# Side-chain changes in a minibinder against cutinase

The target is a cutinase from the fungal order Glomerellales, an enzyme that hydrolyses the plant polyester cutin. The site comprises a target strand, the helices beside it and nearby loops. The binder has 66 residues. All structures and binding outcomes here come from computation, not measurement.

Target sequence: MSSVLLGAAMNCPASKVVVGGYSQGAAVAHRSIESLPPVAKDQIVGVLMVGDTQKMQDGSRIFSFPPDRVSFLCNPGDVICDGQLVVLAPHLDYTRRAGEGVGFLASKIGKL

Starting binder: MPEVILVLAAEFEDPDEAAALFLKLTKELDERIREKNGKDYKLIVEEIVKDDGKVVFMVFRYEAPQ

Backbone model:
């Protein structure tokens, strides 16, 4: 992920970047975004973290990144968001909340 | 031209749930972008990466029509 985000900053500096992560892919997003140089971080206007396996461990944030650009979706009973690596039914029930996540991302993208 | 780059990552034992979520996210985001901007933006799938079936990595570009 970090190489793609760096490539976007280098090759497409005028583009807005949006990141989404699900389950362990959200953990990849935590590590990738936190390590970016400031110019590449500033290009990321919104991040959606769904059933995030790293949420609890990182204190419900992305390190060195504006918290108002991040939204966490965690279903009640999805204990993965609480730091347990146990897949229960709530972890498989996020598709119905896609509209909520998109609403957040669209608000950060704004008008093109 | 300014455009949007969408980067999606999932790693999960059942990739079908990740794919269903990401397909719905991209469809609904496309609808919202069109509503706000009144243009036919092109959605281009640039990259899809799988590693032992555990990682889904997708890159999409939204480009203004040319």
């Amino acid at each position: 992920m970090s190489s793609v985000l760096l490539g976007a900053a280098m090759n497409c500096p005028a583009s807005k970047v949006v990141v989404g992560g699900y389950s362990q892919g959200a953990a990849v997003a935590h590590r990738s975004i936190e390590s970016l140089p400031p110019v590449a971080k500033d290009q990321i206007v919104g991040v959606l973290m769904v059933g995030d396996t790293q949420k609890m461990q990182d204190g419900s944030r992305i390190f060195s990144f504006p918290p108002d650009r991040v939204s966490f979706l965690c279903n009640p009973g999805d204990v993965i968001c609480d730091g347990q690596l146990v897949v229960l039914a709530p972890h498989l029930d996020y598709t119905r909340r896609a509209g909520e996540g998109v609403g957040f991302l669209a608000s950060k993208i704004g008008k093109l | 031209m300014p455009e949007v780059i969408l980067v999606l990552a999932a790693e999960f034992e059942d990739p079908d749930e990740a794919a269903a979520l990401f397909l719905k996210l991209t469809k609904e985001l496309d609808e919202r972008i069109r509503e706000k901007n009144g243009k036919d933006y092109k959605l281009i799938v640039e990259e899809i990466v799988k590693d032992d079936g555990k990682v889904v990595f997708m890159v999409f570009r939204y480009e203004a029509p040319q």

In the starting model, the binder's first strand pairs through backbone hydrogen bonds with target K16, V18, G20 and Y22. Its first helix runs from target Y22 along the helix bearing A98, V102, A106 and I109. The starting design is the initial running best.

## L29N

Binder L29, in the first helix, rests against target V102, A106 and I109. Applied to this binder, L29N is predicted to be strongly detrimental to binding. The variant has no reliable bound pose, so its contacts cannot be read. A polar amide probably finds no hydrogen-bond partner on this nonpolar patch. L29 stays.

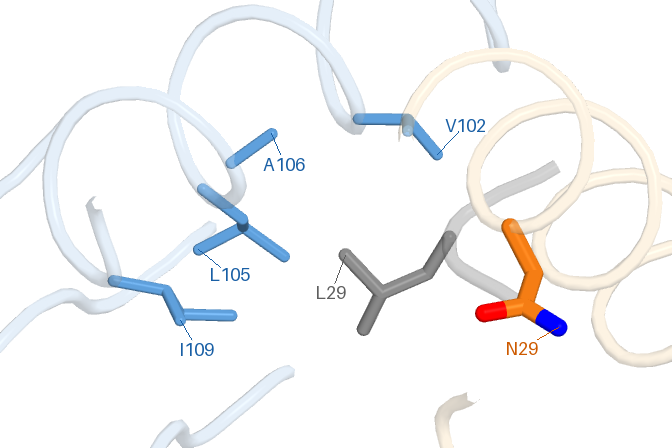
L29N laid onto the earlier pose near target V102, L105, A106 and I109, with the old side chain gray, the new one orange and target residues blue. Only one of the repeated predictions is pictured each time, with dashes for its possible hydrogen bonds; the text counts only contacts that most of the models share.

## L6R

Binder L6, in the first strand, touches target V18. The L6R variant is predicted to bind less avidly than the running best. Arginine makes no consistent target contact, the pose moves, and binder E3 loses its backbone bond to target K16. A long, charged side chain may disturb the strand pairing. L6 stays.

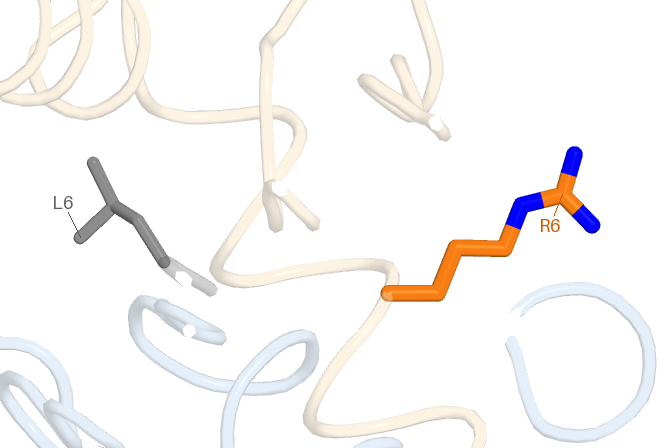
L6R with the old binder laid onto the new pose, where no target residue is close enough to draw.

## I5F, V7S and Y41I

Binder I5 contacts target A8, C12 and S15, and binder V7 contacts target M1, V4 and L5; both also form backbone bonds in the strand pairing. Binder Y41, in a loop, meets target L112. For these changes, the model expects binding to fall sharply. All three new residues only graze the target. Losing two β-branched, strand-favoring residues plausibly loosens the pairing, though no change is isolated. None is kept.

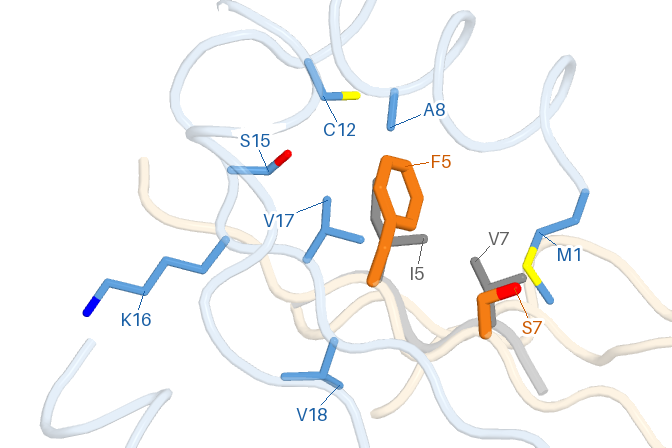
I5F and V7S with target M1, A8, C12, S15, K16, V17 and V18.

## A20K

Binder A20, in the first helix, only brushes target T95. For the A20K variant, predicted affinity rises relative to the running best. Lysine's contact with T95 is just as faint, so the contacts do not explain the gain. A20K is carried forward.

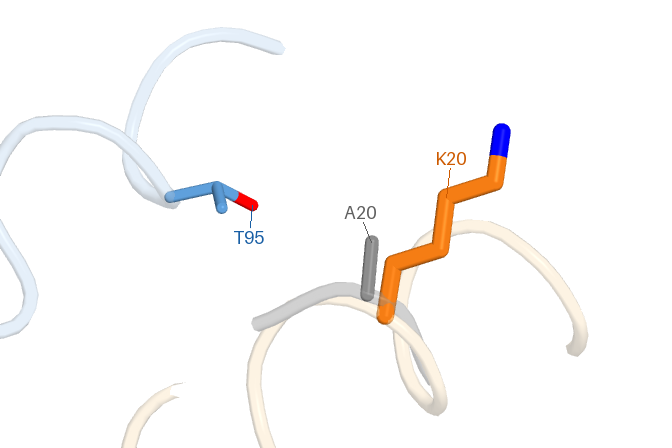
A20K beside target T95.

## I33L

Binder I33, later in that helix, makes marginal contact with target L112. I33L is predicted to be beneficial for binding. Leucine settles against target I109, and binder E17 gains hydrogen bonds to the backbone of target Y94 and T95, although some first-strand contacts lapse. Leucine branches farther from the backbone and suits helices, which may let it fit this nonpolar patch better. I33L is carried forward.

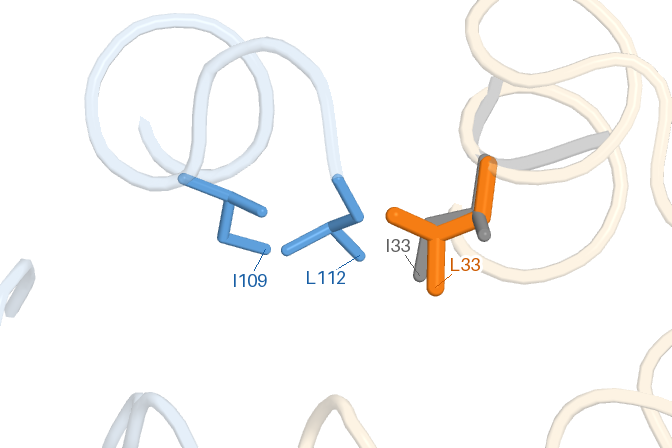
I33L with target I109 and L112.

## E11D, D14E and F57I

Binder E11 ends the first strand against target Q24, loop residue D14 has no lasting contact, and third-strand F57 touches target M1 and V28. This variant is predicted to bind more avidly than the running best. D11 keeps target Q24, E14 just reaches target Y22, V87 and L92, and I57 keeps only target M1. Glutamate's extra reach may help, but the credit cannot be divided. All three are carried forward.

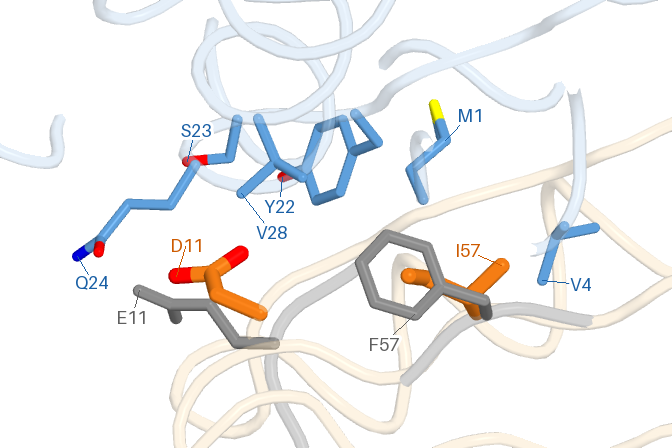
E11D and F57I with target M1, V4, Y22, S23, Q24 and V28.

## E3K

Binder E3 pairs its backbone with target K16 and touches target L112. For E3K, the model expects binding to fall. Lysine keeps both contacts, while binder L25 loses target V102. The local contacts offer no explanation, but a positive charge near target K16 may be unfavorable. E3 stays.

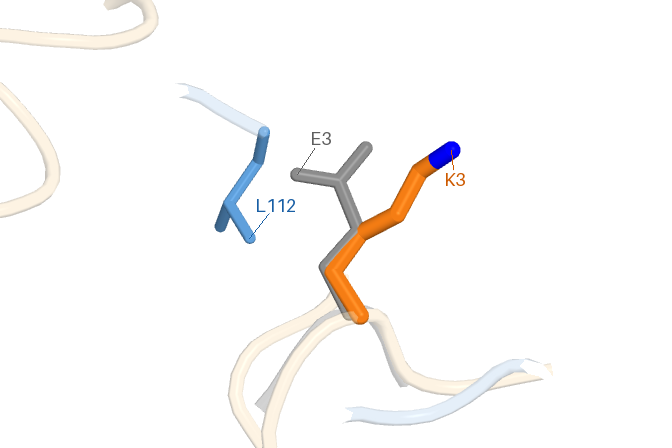
E3K beside target L112.

## V4P

Binder V4, in the first strand, lies against target I109. For the V4P variant, predicted affinity falls. Proline touches target L112 instead, and binder M1 and P2 lose target C12. With its constrained backbone and no amide hydrogen, proline probably distorts the start of the strand. V4 stays.

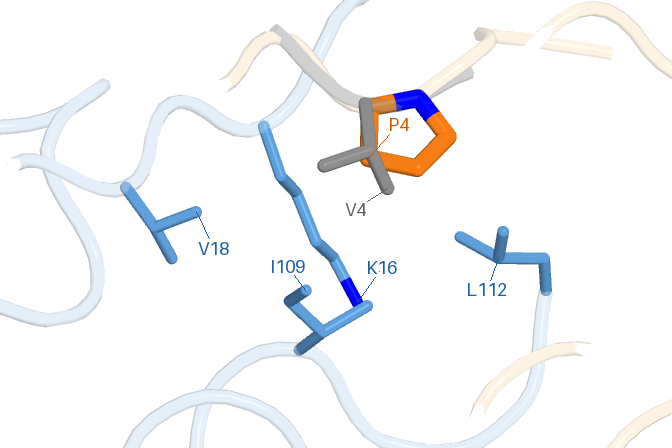
V4P with target K16, V18, I109 and L112.

## E28Q

Binder E28, midway along the first helix, contacts target V102. E28Q is predicted to be neutral for binding. Glutamine keeps that contact and hydrogen-bonds to the backbone of target G99. The similar length of the two side chains may matter more here than charge or the added bond. The running best is unchanged.

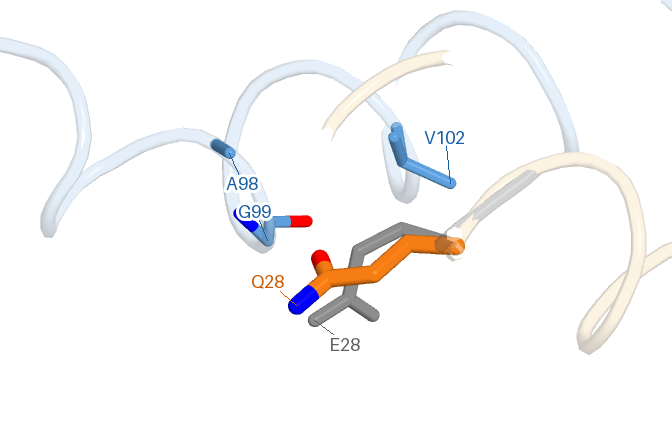
E28Q with target A98, G99 and V102.

## M1P, V4F and E14K

Binder M1 touches target C12, binder V4 touches target I109, and binder E14 skims target Y22, V87 and L92. This variant is expected to bind far less avidly than the running best. P1 loses contact, K14 only grazes target V87, and F4 spreads over target K16, I109 and L112. Binder L25 loses target A98 and V102. The bulky ring might displace the helix, but the charge reversal or proline could also be responsible. None is kept.

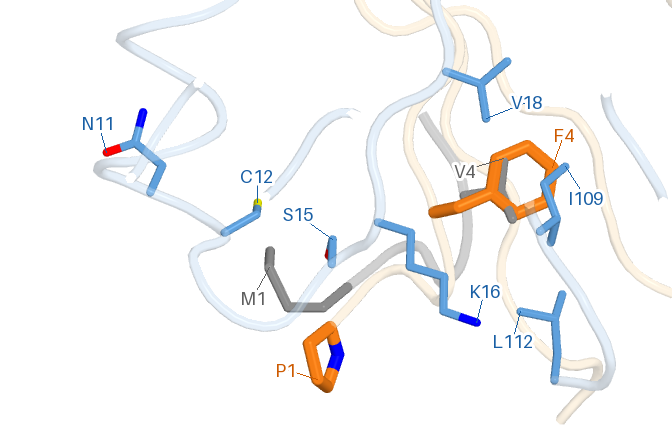
V4F and M1P with target N11, C12, S15, K16, V18, I109 and L112.

## R32K

Binder R32, in the first helix, lies across target V102 and A106. For R32K, the model expects binding to hold. Lysine covers the same residues, suggesting that the aliphatic stem common to both side chains supplies the contact. R32 stays.

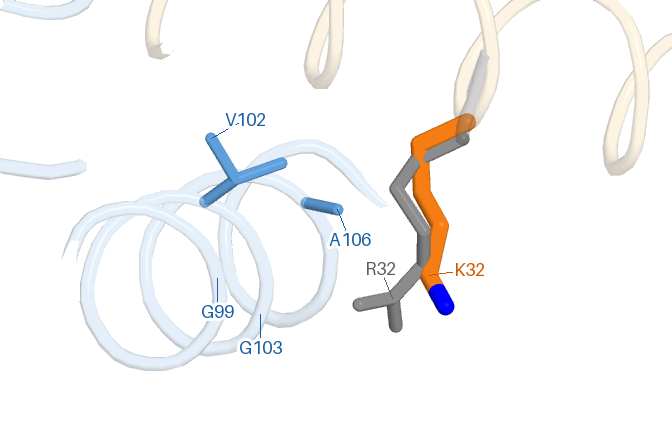
R32K with target G99, V102, G103 and A106.

## M1L

Binder M1 sits at the chain's tip against target C12. For the M1L variant, predicted affinity stays level. Leucine only brushes target N11 and C12, so this terminal contact probably contributes little. M1 stays.

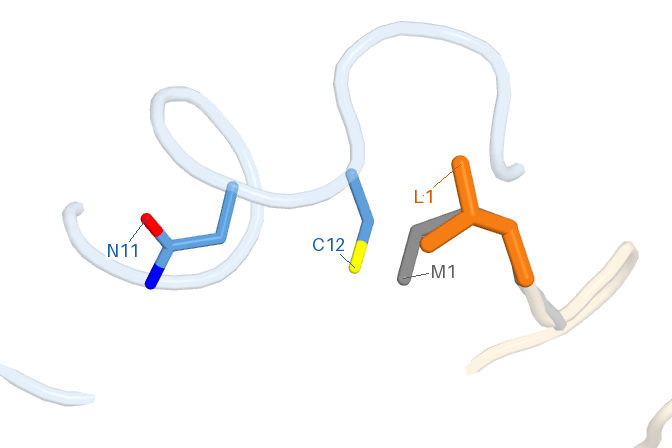
M1L with target N11 and C12.

## E3K, E28Q and D51E

Binder E3 contacts target K16 and L112, binder E28 contacts target V102, and binder D51, in a loop, grazes target V28. Together these changes are predicted to be detrimental to binding. K3 keeps its contacts, and Q28 and E51 bond to the backbone of target G99 and M1, respectively. Binder L25, however, loses target A98 and V102. E3K is the likeliest cause, given its result alone. The set is dropped.

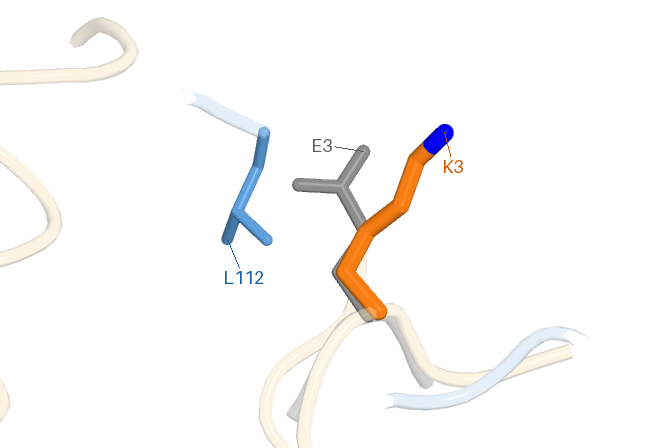
E3K, from the combined variant, beside target L112.

## E3R, L21I, K24F and I57L

Binder E3 meets target K16 and L112, and binder I57 meets target M1. In the binder's helix, L21 contacts target Y22, V50 and T95, while K24 contacts target T95 and A98. This variant is predicted to bind much less avidly than the running best. R3 and L57 keep their contacts, I21 trades target V50 and T95 for Y94, and F24 loses target A98. A poorer helix fit and another positive charge at position 3 may both contribute. None is kept.

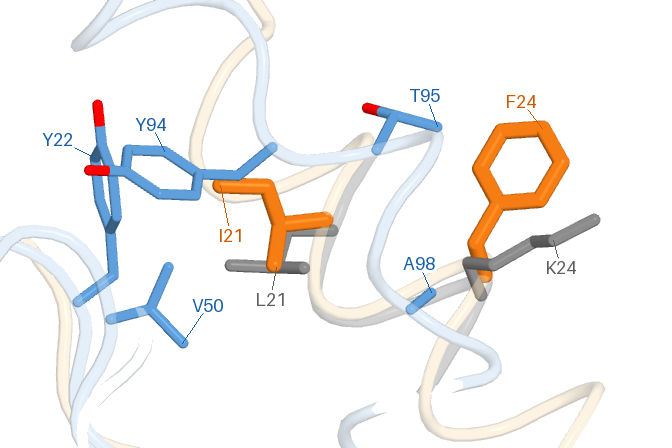
L21I and K24F with target Y22, V50, Y94, T95 and A98.

## P15R, E28Q, V55I and V56F

Binder P15, in the first helix, and V56, in the third strand, make no stable target contact. Binder E28 touches target V102, and binder V55 touches target Q24 and V28. For these changes, the model expects binding to rise. R15 and F56 remain off the target, I55 keeps target V28, and Q28 again bonds to target G99. Binder E14 gains a hydrogen bond to target S23. Since E28Q alone is predicted to be neutral, the gain probably involves the other changes, perhaps through the binder's own fold. All four are carried forward.

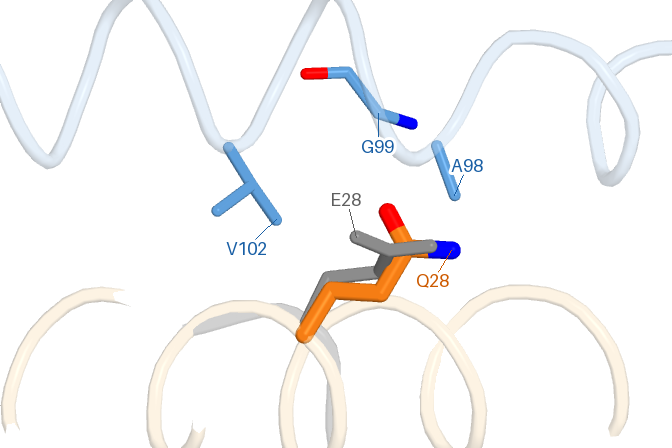
E28Q, from the combined variant, with target A98, G99 and V102.

## L6Y, A9L, E17H and L29K

In the binder's first strand, L6 touches target V18, while A9 pairs with target G20 and Y22 and sits against G25. In its helix, E17 contacts target Y22 and L92, and L29 contacts target V102. For this variant, predicted affinity falls steeply. Y6 keeps its contact, L9 adds target M1 and V28, and H17 adds target D93 and Y94, but K29 nearly loses target V102. A charge on that nonpolar patch is a plausible cause, echoing L29N, though it is not isolated. None is kept.

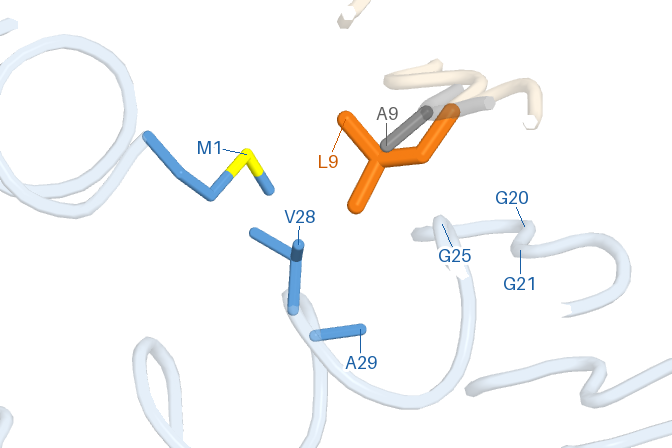
A9L with target M1, G20, G21, G25, V28 and A29.

## The final design

The overall best carries E11D, D14E, P15R, A20K, E28Q, I33L, V55I, V56F and F57I. It is predicted to bind far better than the start, with a confidently modelled interface.

Final binder: MPEVILVLAADFEERDEAAKLFLKLTKQLDERLREKNGKDYKLIVEEIVKDDGKIFIMVFRYEAPQ

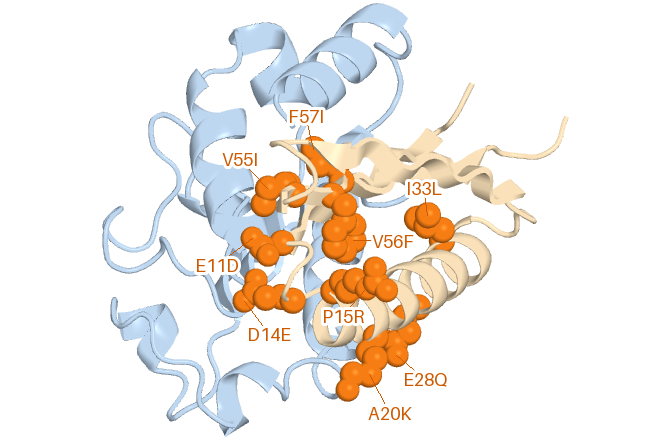
The final complex, with the target pale blue, the binder pale orange and side chains that differ from the start as orange spheres.

## What this target wants

The predictions favor an intact edge strand, binder positions 3 to 9, paired with target K16 through Y22. Its preferred side chains are glutamate at 3 and aliphatic residues at 4 to 7. They also favor a leucine-rich helix face: binder L21 against target Y22 and V50, L25 against target L48, A98 and V102, L29 against target V102, and L33 against target I109.

At the margins, the model tolerates methionine or leucine at binder position 1, glutamate or glutamine at 28, and arginine or lysine at 32. It favors lysine over alanine at 20, for no evident reason. The predictions argue against polar residues at 29, positive charge at 3 or 6, and proline at 4. Extra contacts from bulkier side chains do not by themselves signal better predicted binding.